# Nanobody mutations against a bacterial SRPBCC domain-containing protein

The target was a bacterial SRPBCC domain-containing protein.

Target sequence: MNKLKFSITINASKARVWDTMLNDATYRIWTEAFAPGCYYVGDWSEGSKILFLASRETGDSGMVSRIKENRLHEYISIEHLGMVENGKEDTTSDAIKEWAGVLENYTFKDVNGITELFIEMDSNEEYSDMFNDMWPKALTKLKELSESN

Starting nanobody, numbered sequentially rather than by an antibody scheme: QVQLQESGGGTVQPGGSLKLSCSAAPELSGKLKEMGWFRQAPGQEREFVAGIVLPFGITYYADSVKGRFTISRDNAMNAVYLQMNSVKAEDTAVYYCAAGKRPSWYIDTDDVDYWGQGTQVTVSS

Co-folded model of the target and the binder:
């Protein structure tokens, strides 16, 4: 497991960036870089189970996760537990075990009224090129949305 | 022993539908990071059709099939499917399942670790 790190500076408050990142309407927009039709089912409260899904013709699929830690406007830690296919969770298959317990962490820091957002996620090296392409695109869109007021 | 097994090929009328299947051998369970389909018409080079990154389900399509073909997967079965709708005469080809241990945004034949033996799709005129 390698740790991938991404960051972006956003000319908006931590509260604005947080809201833009988590709210249903804007979440669907900035996450398009990962897959068409991304959305979530559940909530972001600490300890909550949350599904990160993408729309497919053959049924929605994605990740089963839980919010490991939530410190409002400061930090979110997401623990990935497995995959969902058409409403059925899989946390035990060999393909899924590689990802069980992987963390995706977001840190929001205020720098003179501007937000520095840091993402740290566990990943196998095989996926590094894919995520290195996706994350900058997603974060650029999040910045655009957060700043468009 | 066959590592990838295709099925579902056959003859279909223009505008019709056909579903191809590809199953990976059990010993490959959890090792494949991308599966997909290429096709080869007589006298042509093998060309990419569709791919899916495992286990996340991120899909790619050649421009010539977007909106008509859909790739999907069954992680528990180590299987991928190609639903071919609104087929055209130019879709006539041998369709090959392909799989790799490393995902790519672009399918490169040099990155393919396993090839199926191919299944014929013929769009009748």
């Amino acid at each position: 497991m390698n740790k991938l790190k991404f960051s972006i500076t956003i000319n908006a408050s931590k509260a604005r960036v947080w809201d833009t990142m988590l709210n249903d309407a804007t979440y669907r927009i900035w996450t398009e870089a990962f897959a068409p039709g991304c959305y979530y089912v559940g909530d972001w409260s600490e300890g909550s189970k949350i599904l990160f899904l993408a729309s497919r013709e053959t049924g929605d699929s994605g990740m089963v996760s839980r919010i490991k830690e939530n410190r409002l406007h400061e930090y979110i830690s997401i623990e990935h537990l497995g995959m969902v296919e058409n409403g059925k969770e899989d946390t035990t298959s060999d393909a899924i075990k590689e990802w069980a317990g992987v963390l995706e962490n977001y840190t929001f820091k205020d720098v003179n009224g501007i937000t520095e957002l840091f993402i740290e996620m566990d990943s196998n090296e095989e996926y590094s090129d894919m995520f290195n392409d996706m994350w900058p695109k997603a974060l650029t869109k999040l910045k655009e949305l957060s700043e468009s007021n | 022993q066959v590592q990838l097994q295709e099925s579902g090929g056959g003859t279909v009328q223009p505008g019709g539908s056909l579903k191809l299947s590809c199953s990976a051998a059990p010993e490959l369970s959890g090792k494949l990071k991308e599966m997909g389909w290429f096709r080869q018409a007589p006298g042509q080079e093998r060309e990419f059709v569709a791919g899916i990154v495992l286990p996340f389900g991120i899909t790619y399509y050649a421009d010539s099939v977007k909106g008509r073909f859909t790739i999907s997967r069954d992680n528990a079965m180590n299987a991928v499917y190609l639903q071919m709708n609104s087929v055209k005469a130019e879709d006539t080809a041998v369709y090959y399942c392909a799989a790799g241990k490393r995902p790519s945004w672009y399918i490169d034949t040099d990155d393919v670790d396993y090839w199926g033996q191919g299944t014929q799709v013929t769009v009748s005129s």

All structures and binding outcomes came from computational prediction, not measurement.

## 1. G30K/F56N/W105G

G30K/F56N/W105G was a far poorer predicted binder than the starting nanobody, which remained the parent sequence. In the parent, F56 in CDR2 lay against target M63, M83, W99, Y127, M130 and F131. Binder W105 in CDR3 contacted target M130 and M134 and hydrogen-bonded to D133, while binder G30 in CDR1 had no stable partner. The variant could not be placed reliably. Removing two aromatic side chains probably cost hydrophobic packing, although their effects were not separated.

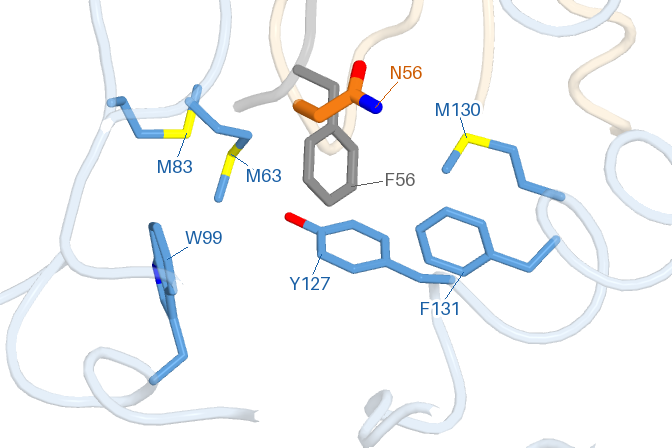
F56N beside target M63, M83, W99, Y127, M130 and F131, with the old side chain gray, the new one orange and target residues blue. The close-ups each come from a single predicted structure, whose polar contacts are dashed; only those that persist from model to model count as bonds in the text.

## 2. F56S

F56S alone gave a poorer predicted binder and was dropped. Its binding geometry was uncertain, but a small, polar serine presumably could not replace the phenyl ring among the target's methionines and aromatic residues.

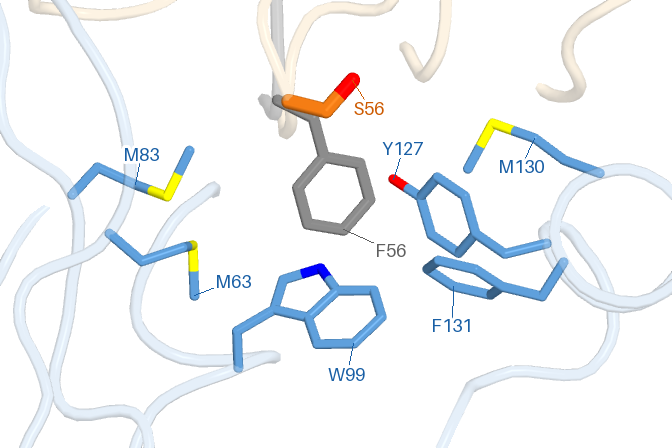
F56S overlaid on the parent's pose, near target M63, M83, W99, Y127, M130 and F131.

## 3. V53M/I58Q/W105M

V53M/I58Q/W105M produced a much poorer predicted binder, so the parent sequence stood. Binder V53 and I58 in CDR2, together with W105, had all rested against M130 on a target helix. No dependable complex emerged for the variant, possibly because three neighbours of this methionine changed shape or polarity at once.

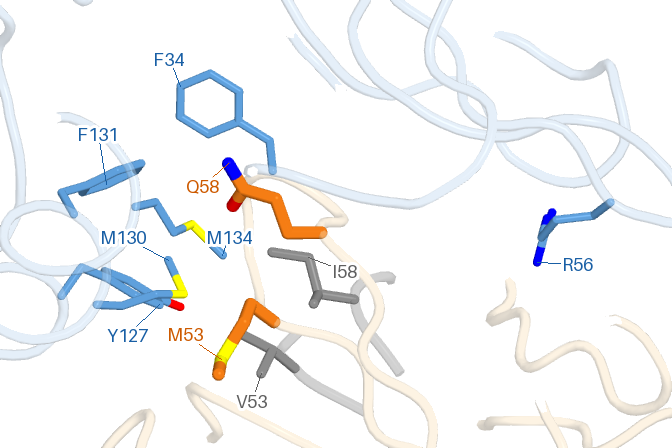
I58Q and V53M with target F34, R56, Y127, M130, F131 and M134.

## 4. P103A

P103A was a better predicted binder and became the parent sequence. This CDR3 position kept its packing against target Y127 and gained a backbone-to-backbone hydrogen bond with target E126. Alanine has the amide hydrogen that proline lacks and constrains the backbone less, either of which may have allowed the bond. Elsewhere, binder V53 reached target Y127, while binder P55 and F56 lost contact with target M83 and F131, respectively.

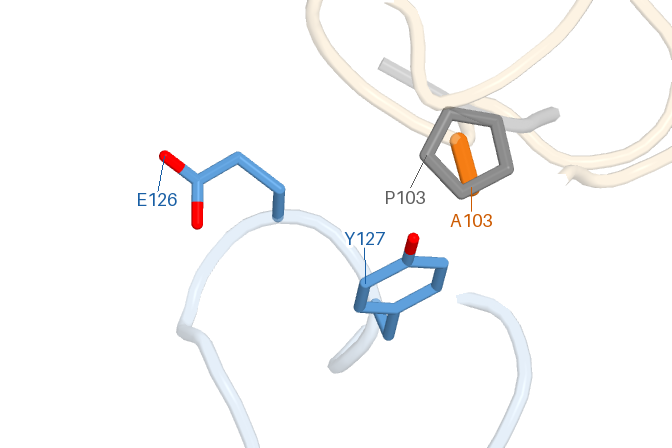
P103A next to target E126 and Y127.

## 5. P55L/G57V/D110E

P55L/G57V/D110E yielded a better predicted binder, and all three mutations were carried forward. In CDR2, P55 had touched target I96 and W99, whereas leucine met M83 and W99. Binder V57 preserved glycine's backbone hydrogen bond to target R56 and added packing against it. CDR3 position 110 had no persistent contact before or after.

Binder F56 also regained target F131, and binder R102 formed a salt bridge with target E125. The backbone bond from binder L54 to target Y127 disappeared, as did the packing of binder R73 against target E85. Added nonpolar surface in CDR2 plausibly helped, but no mutation was tested alone.

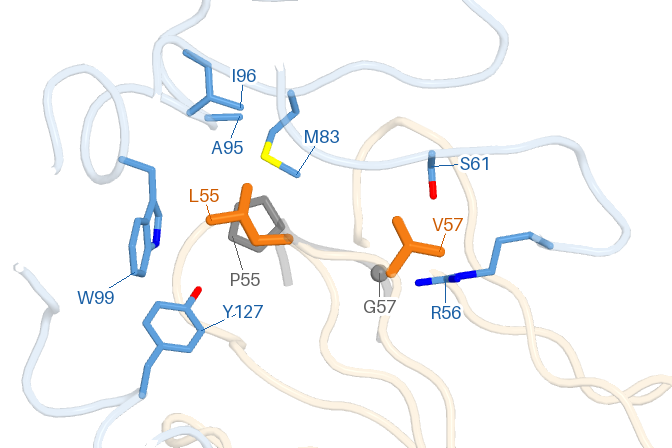
P55L and G57V among target R56, S61, M83, I96, W99 and Y127.

## 6. F56I/V57I/Y106F

With F56I/V57I/Y106F, the nanobody was a far poorer predicted binder, and the parent sequence was kept. Binder I56 reached only M130 of the target's hydrophobic patch and lost this position's backbone bond to target R56. Binder I57 kept its own backbone bond but packed against target S61 and E85 instead of R56, and binder I58 left target M130. CDR3 position 106 stayed out of steady contact. The missing ring at position 56 was the likeliest cause.

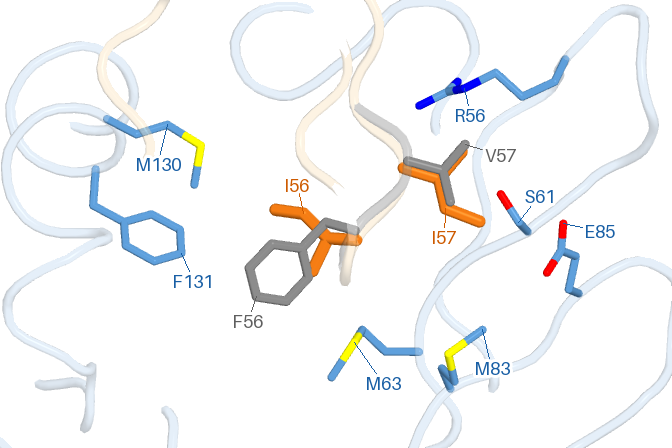
F56I and V57I with target R56, S61, M63, M83, E85, M130 and F131.

## 7. K33Y/S104A/Y106R

K33Y/S104A/Y106R was discarded as a much poorer predicted binder. In the parent sequence, K33 in CDR1 formed a salt bridge with target E98 and lay against E126 and Y127. Binder S104 only grazed target D129, and binder Y106 had no regular partner. The variant's placement was unresolved, but tyrosine lacks the charge needed for the salt bridge, which may have contributed.

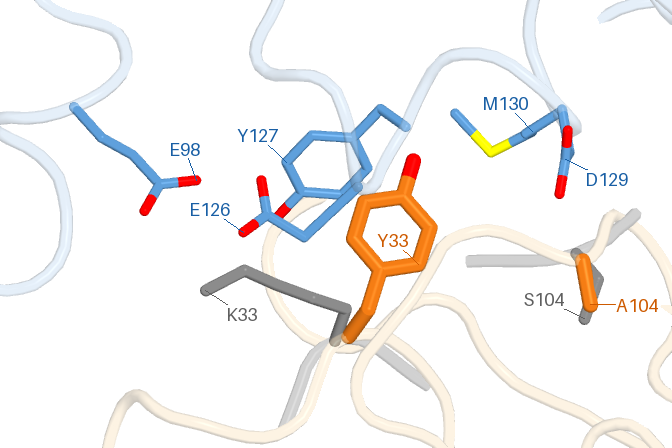
K33Y and S104A overlaid on the parent's pose, beside target E98, E126, Y127, D129 and M130.

## 8. K33Y/T59D/A103R

K33Y/T59D/A103R made a far poorer predicted binder and was not retained. Binder A103 had sat against target Y127 and M130, with backbone hydrogen bonds to E126 and M130, while T59 in CDR2 brushed target R56. With no reliable model of the new complex, both the lost charge at binder position 33 and crowding at 103 were possible explanations.

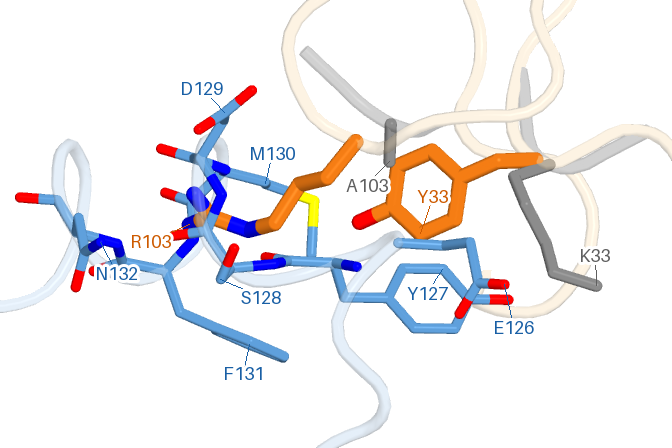
K33Y and A103R overlaid on the parent's pose, along target residues E126 to N132.

## 9. F56R/T59L/A103Y

F56R/T59L/A103Y left the parent sequence in place, being a much poorer predicted binder. Its contacts could not be assigned with confidence. A charged arginine probably suited the hydrophobic surroundings of binder position 56 poorly, and tyrosine may have been too large where A103 had approached the target helix. Binder T59 had been only marginally involved.

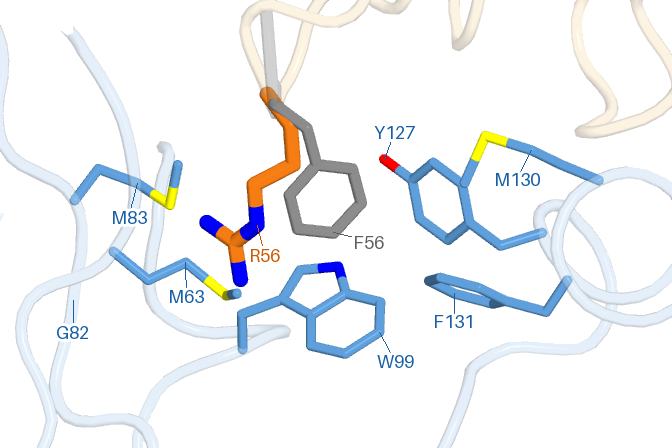
F56R overlaid on the parent's pose, among target M63, M83, W99, Y127, M130 and F131.

## 10. K33S/V53I/S104R

The K33S/V53I/S104R variant was a far poorer predicted binder and was set aside. Binder S33 still touched target Y127 but lost E126 and the E98 salt bridge. Binder I53 matched valine's contacts with target Y127 and M130, and binder R104 gained a salt bridge to target D129. Meanwhile, binder F56 lost target M83 and W99, and binder I58 lost target M130. The new ion pair apparently could not offset these losses.

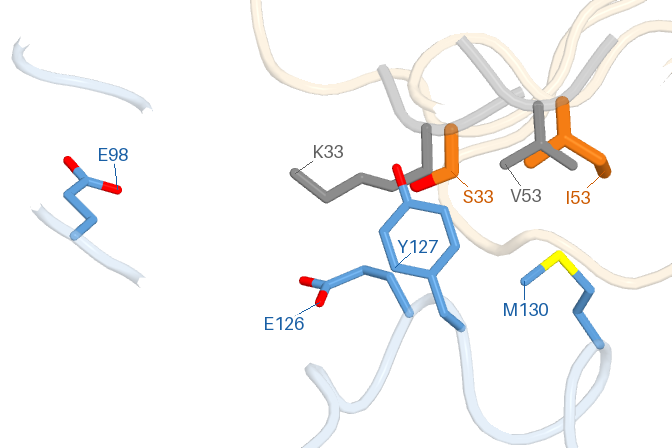
K33S and V53I near target E98, E126, Y127 and M130.

## 11. L55Q/A103L/Y106R

L55Q/A103L/Y106R resulted in a much poorer predicted binder, leaving the parent sequence unchanged. No well-defined binding mode was found. Polar glutamine may have been a poor substitute for binder L55 against target M83 and W99, and leucine at 103 may have obstructed the close backbone approach to the target helix. Binder Y106 had no steady contact to lose.

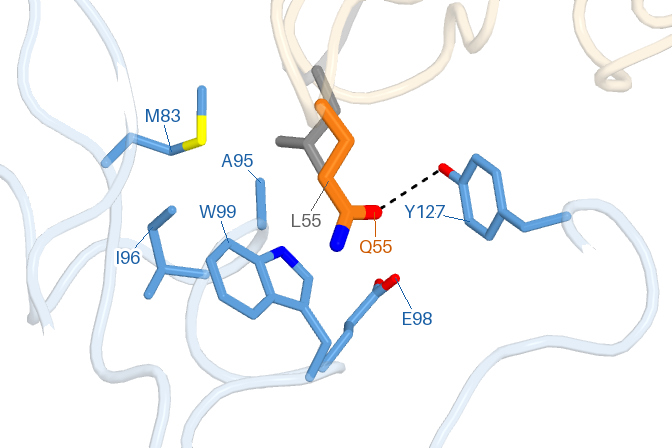
L55Q with target M83, A95, I96, E98, W99 and Y127.

## 12. F56W/K101R/Y106N

F56W/K101R/Y106N proved a far poorer predicted binder and was dropped. Binder W56 retained the backbone bond to target R56 and contacts with M63, Y127 and F131, but lost M83, W99 and M130. Binder I58 also separated from target M130 and M134. In CDR3, position 101 still only skimmed target E126, and 106 remained unengaged. These changes suggested that position 56 depended on ring size and shape as well as aromatic character.

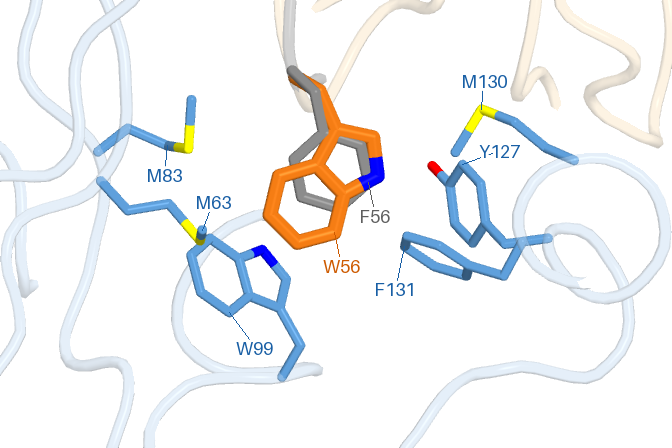
F56W among target M63, M83, W99, Y127, M130 and F131.

## 13. K33I/F56L/W105Y

K33I/F56L/W105Y gave a much poorer predicted binder and was not carried forward. Binder I33 kept its packing against target E126 and Y127 without the E98 salt bridge, and binder L56 touched only target Y127. Binder Y105 preserved tryptophan's contacts with target M130, D133 and M134, making the other two mutations the more likely causes.

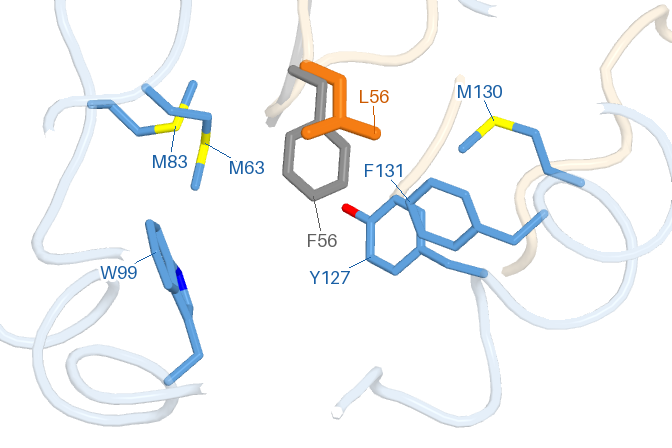
F56L beside target M63, M83, W99, Y127, M130 and F131.

## 14. K33R/E34T/W105T

K33R/E34T/W105T was a better predicted binder and replaced the parent sequence. Binder R33 maintained the salt bridge to target E98 and contact with Y127, though not E126. CDR1 position 34 made no lasting contact in either form, and binder T105 kept target M130 but lost D133 and M134. Binder I58 and R102 also stopped packing against target M134 and E126, respectively. The contacts did not explain the gain, but tryptophan at 105 was evidently dispensable in this combination.

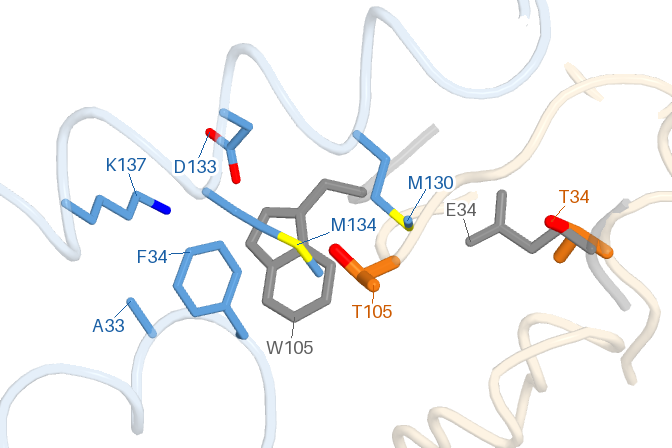
W105T and E34T with target A33, F34, M130, D133, M134 and K137.

## 15. F56L/I58F/R102G

F56L/I58F/R102G was a far poorer predicted binder, so the parent sequence was retained. In that parent, R102 formed salt bridges with target E125 and D129 and a hydrogen bond to the E125 backbone. Binder I58 only lightly touched target F34, R56, M130 and M134. The variant had no trustworthy placement, plausibly because it lacked both the F56 ring and the R102 charge.

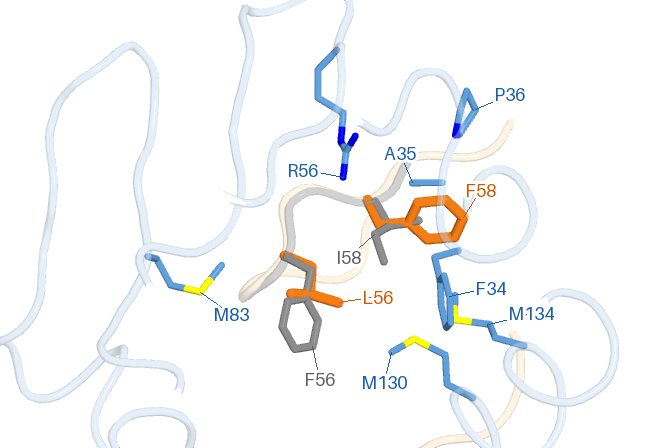
F56L and I58F overlaid on the parent's pose, near target F34, R56, M83, M130 and M134.

## Final design and target preferences

The best design came from trial 14 and carried K33R/E34T/P55L/G57V/P103A/W105T/D110E. It was a far better predicted binder than the starting nanobody, with a confidently modelled interface.

Final sequence: QVQLQESGGGTVQPGGSLKLSCSAAPELSGKLRTMGWFRQAPGQEREFVAGIVLLFVITYYADSVKGRFTISRDNAMNAVYLQMNSVKAEDTAVYYCAAGKRASTYIDTEDVDYWGQGTQVTVSS

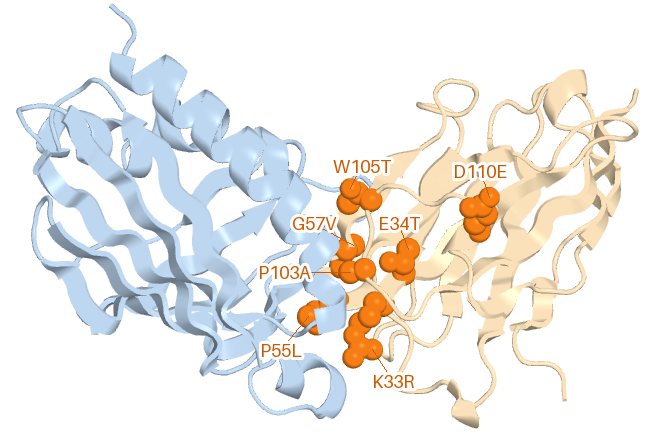
The final complex, with the target pale blue, the binder pale orange and side chains that differ from the start as orange spheres.

The predictions favored a hydrophobic CDR2 centred on F56, whose ring met target M83, W99, Y127, M130 and F131. Aliphatic binder residues V53, L55 and V57 flanked it, and the backbones of positions 56 and 57 bonded to target R56. Around this core, positive side chains matched acidic target residues: lysine or arginine at binder position 33 paired with E98, R102 with E125 and D129, and framework R73 with E85. Alanine was preferred at binder position 103, close to the target helix, whereas 105 could accommodate threonine.

The predictions argued against replacing binder F56, since every smaller, larger, polar or charged substitute tried came with poorer predicted binding. They also disfavored a neutral residue at 33, a bulky one at 103 and glutamine at 55 or 58. Only F56S and P103A were tested singly, so the other preferences remained inferences from contacts and combined mutations.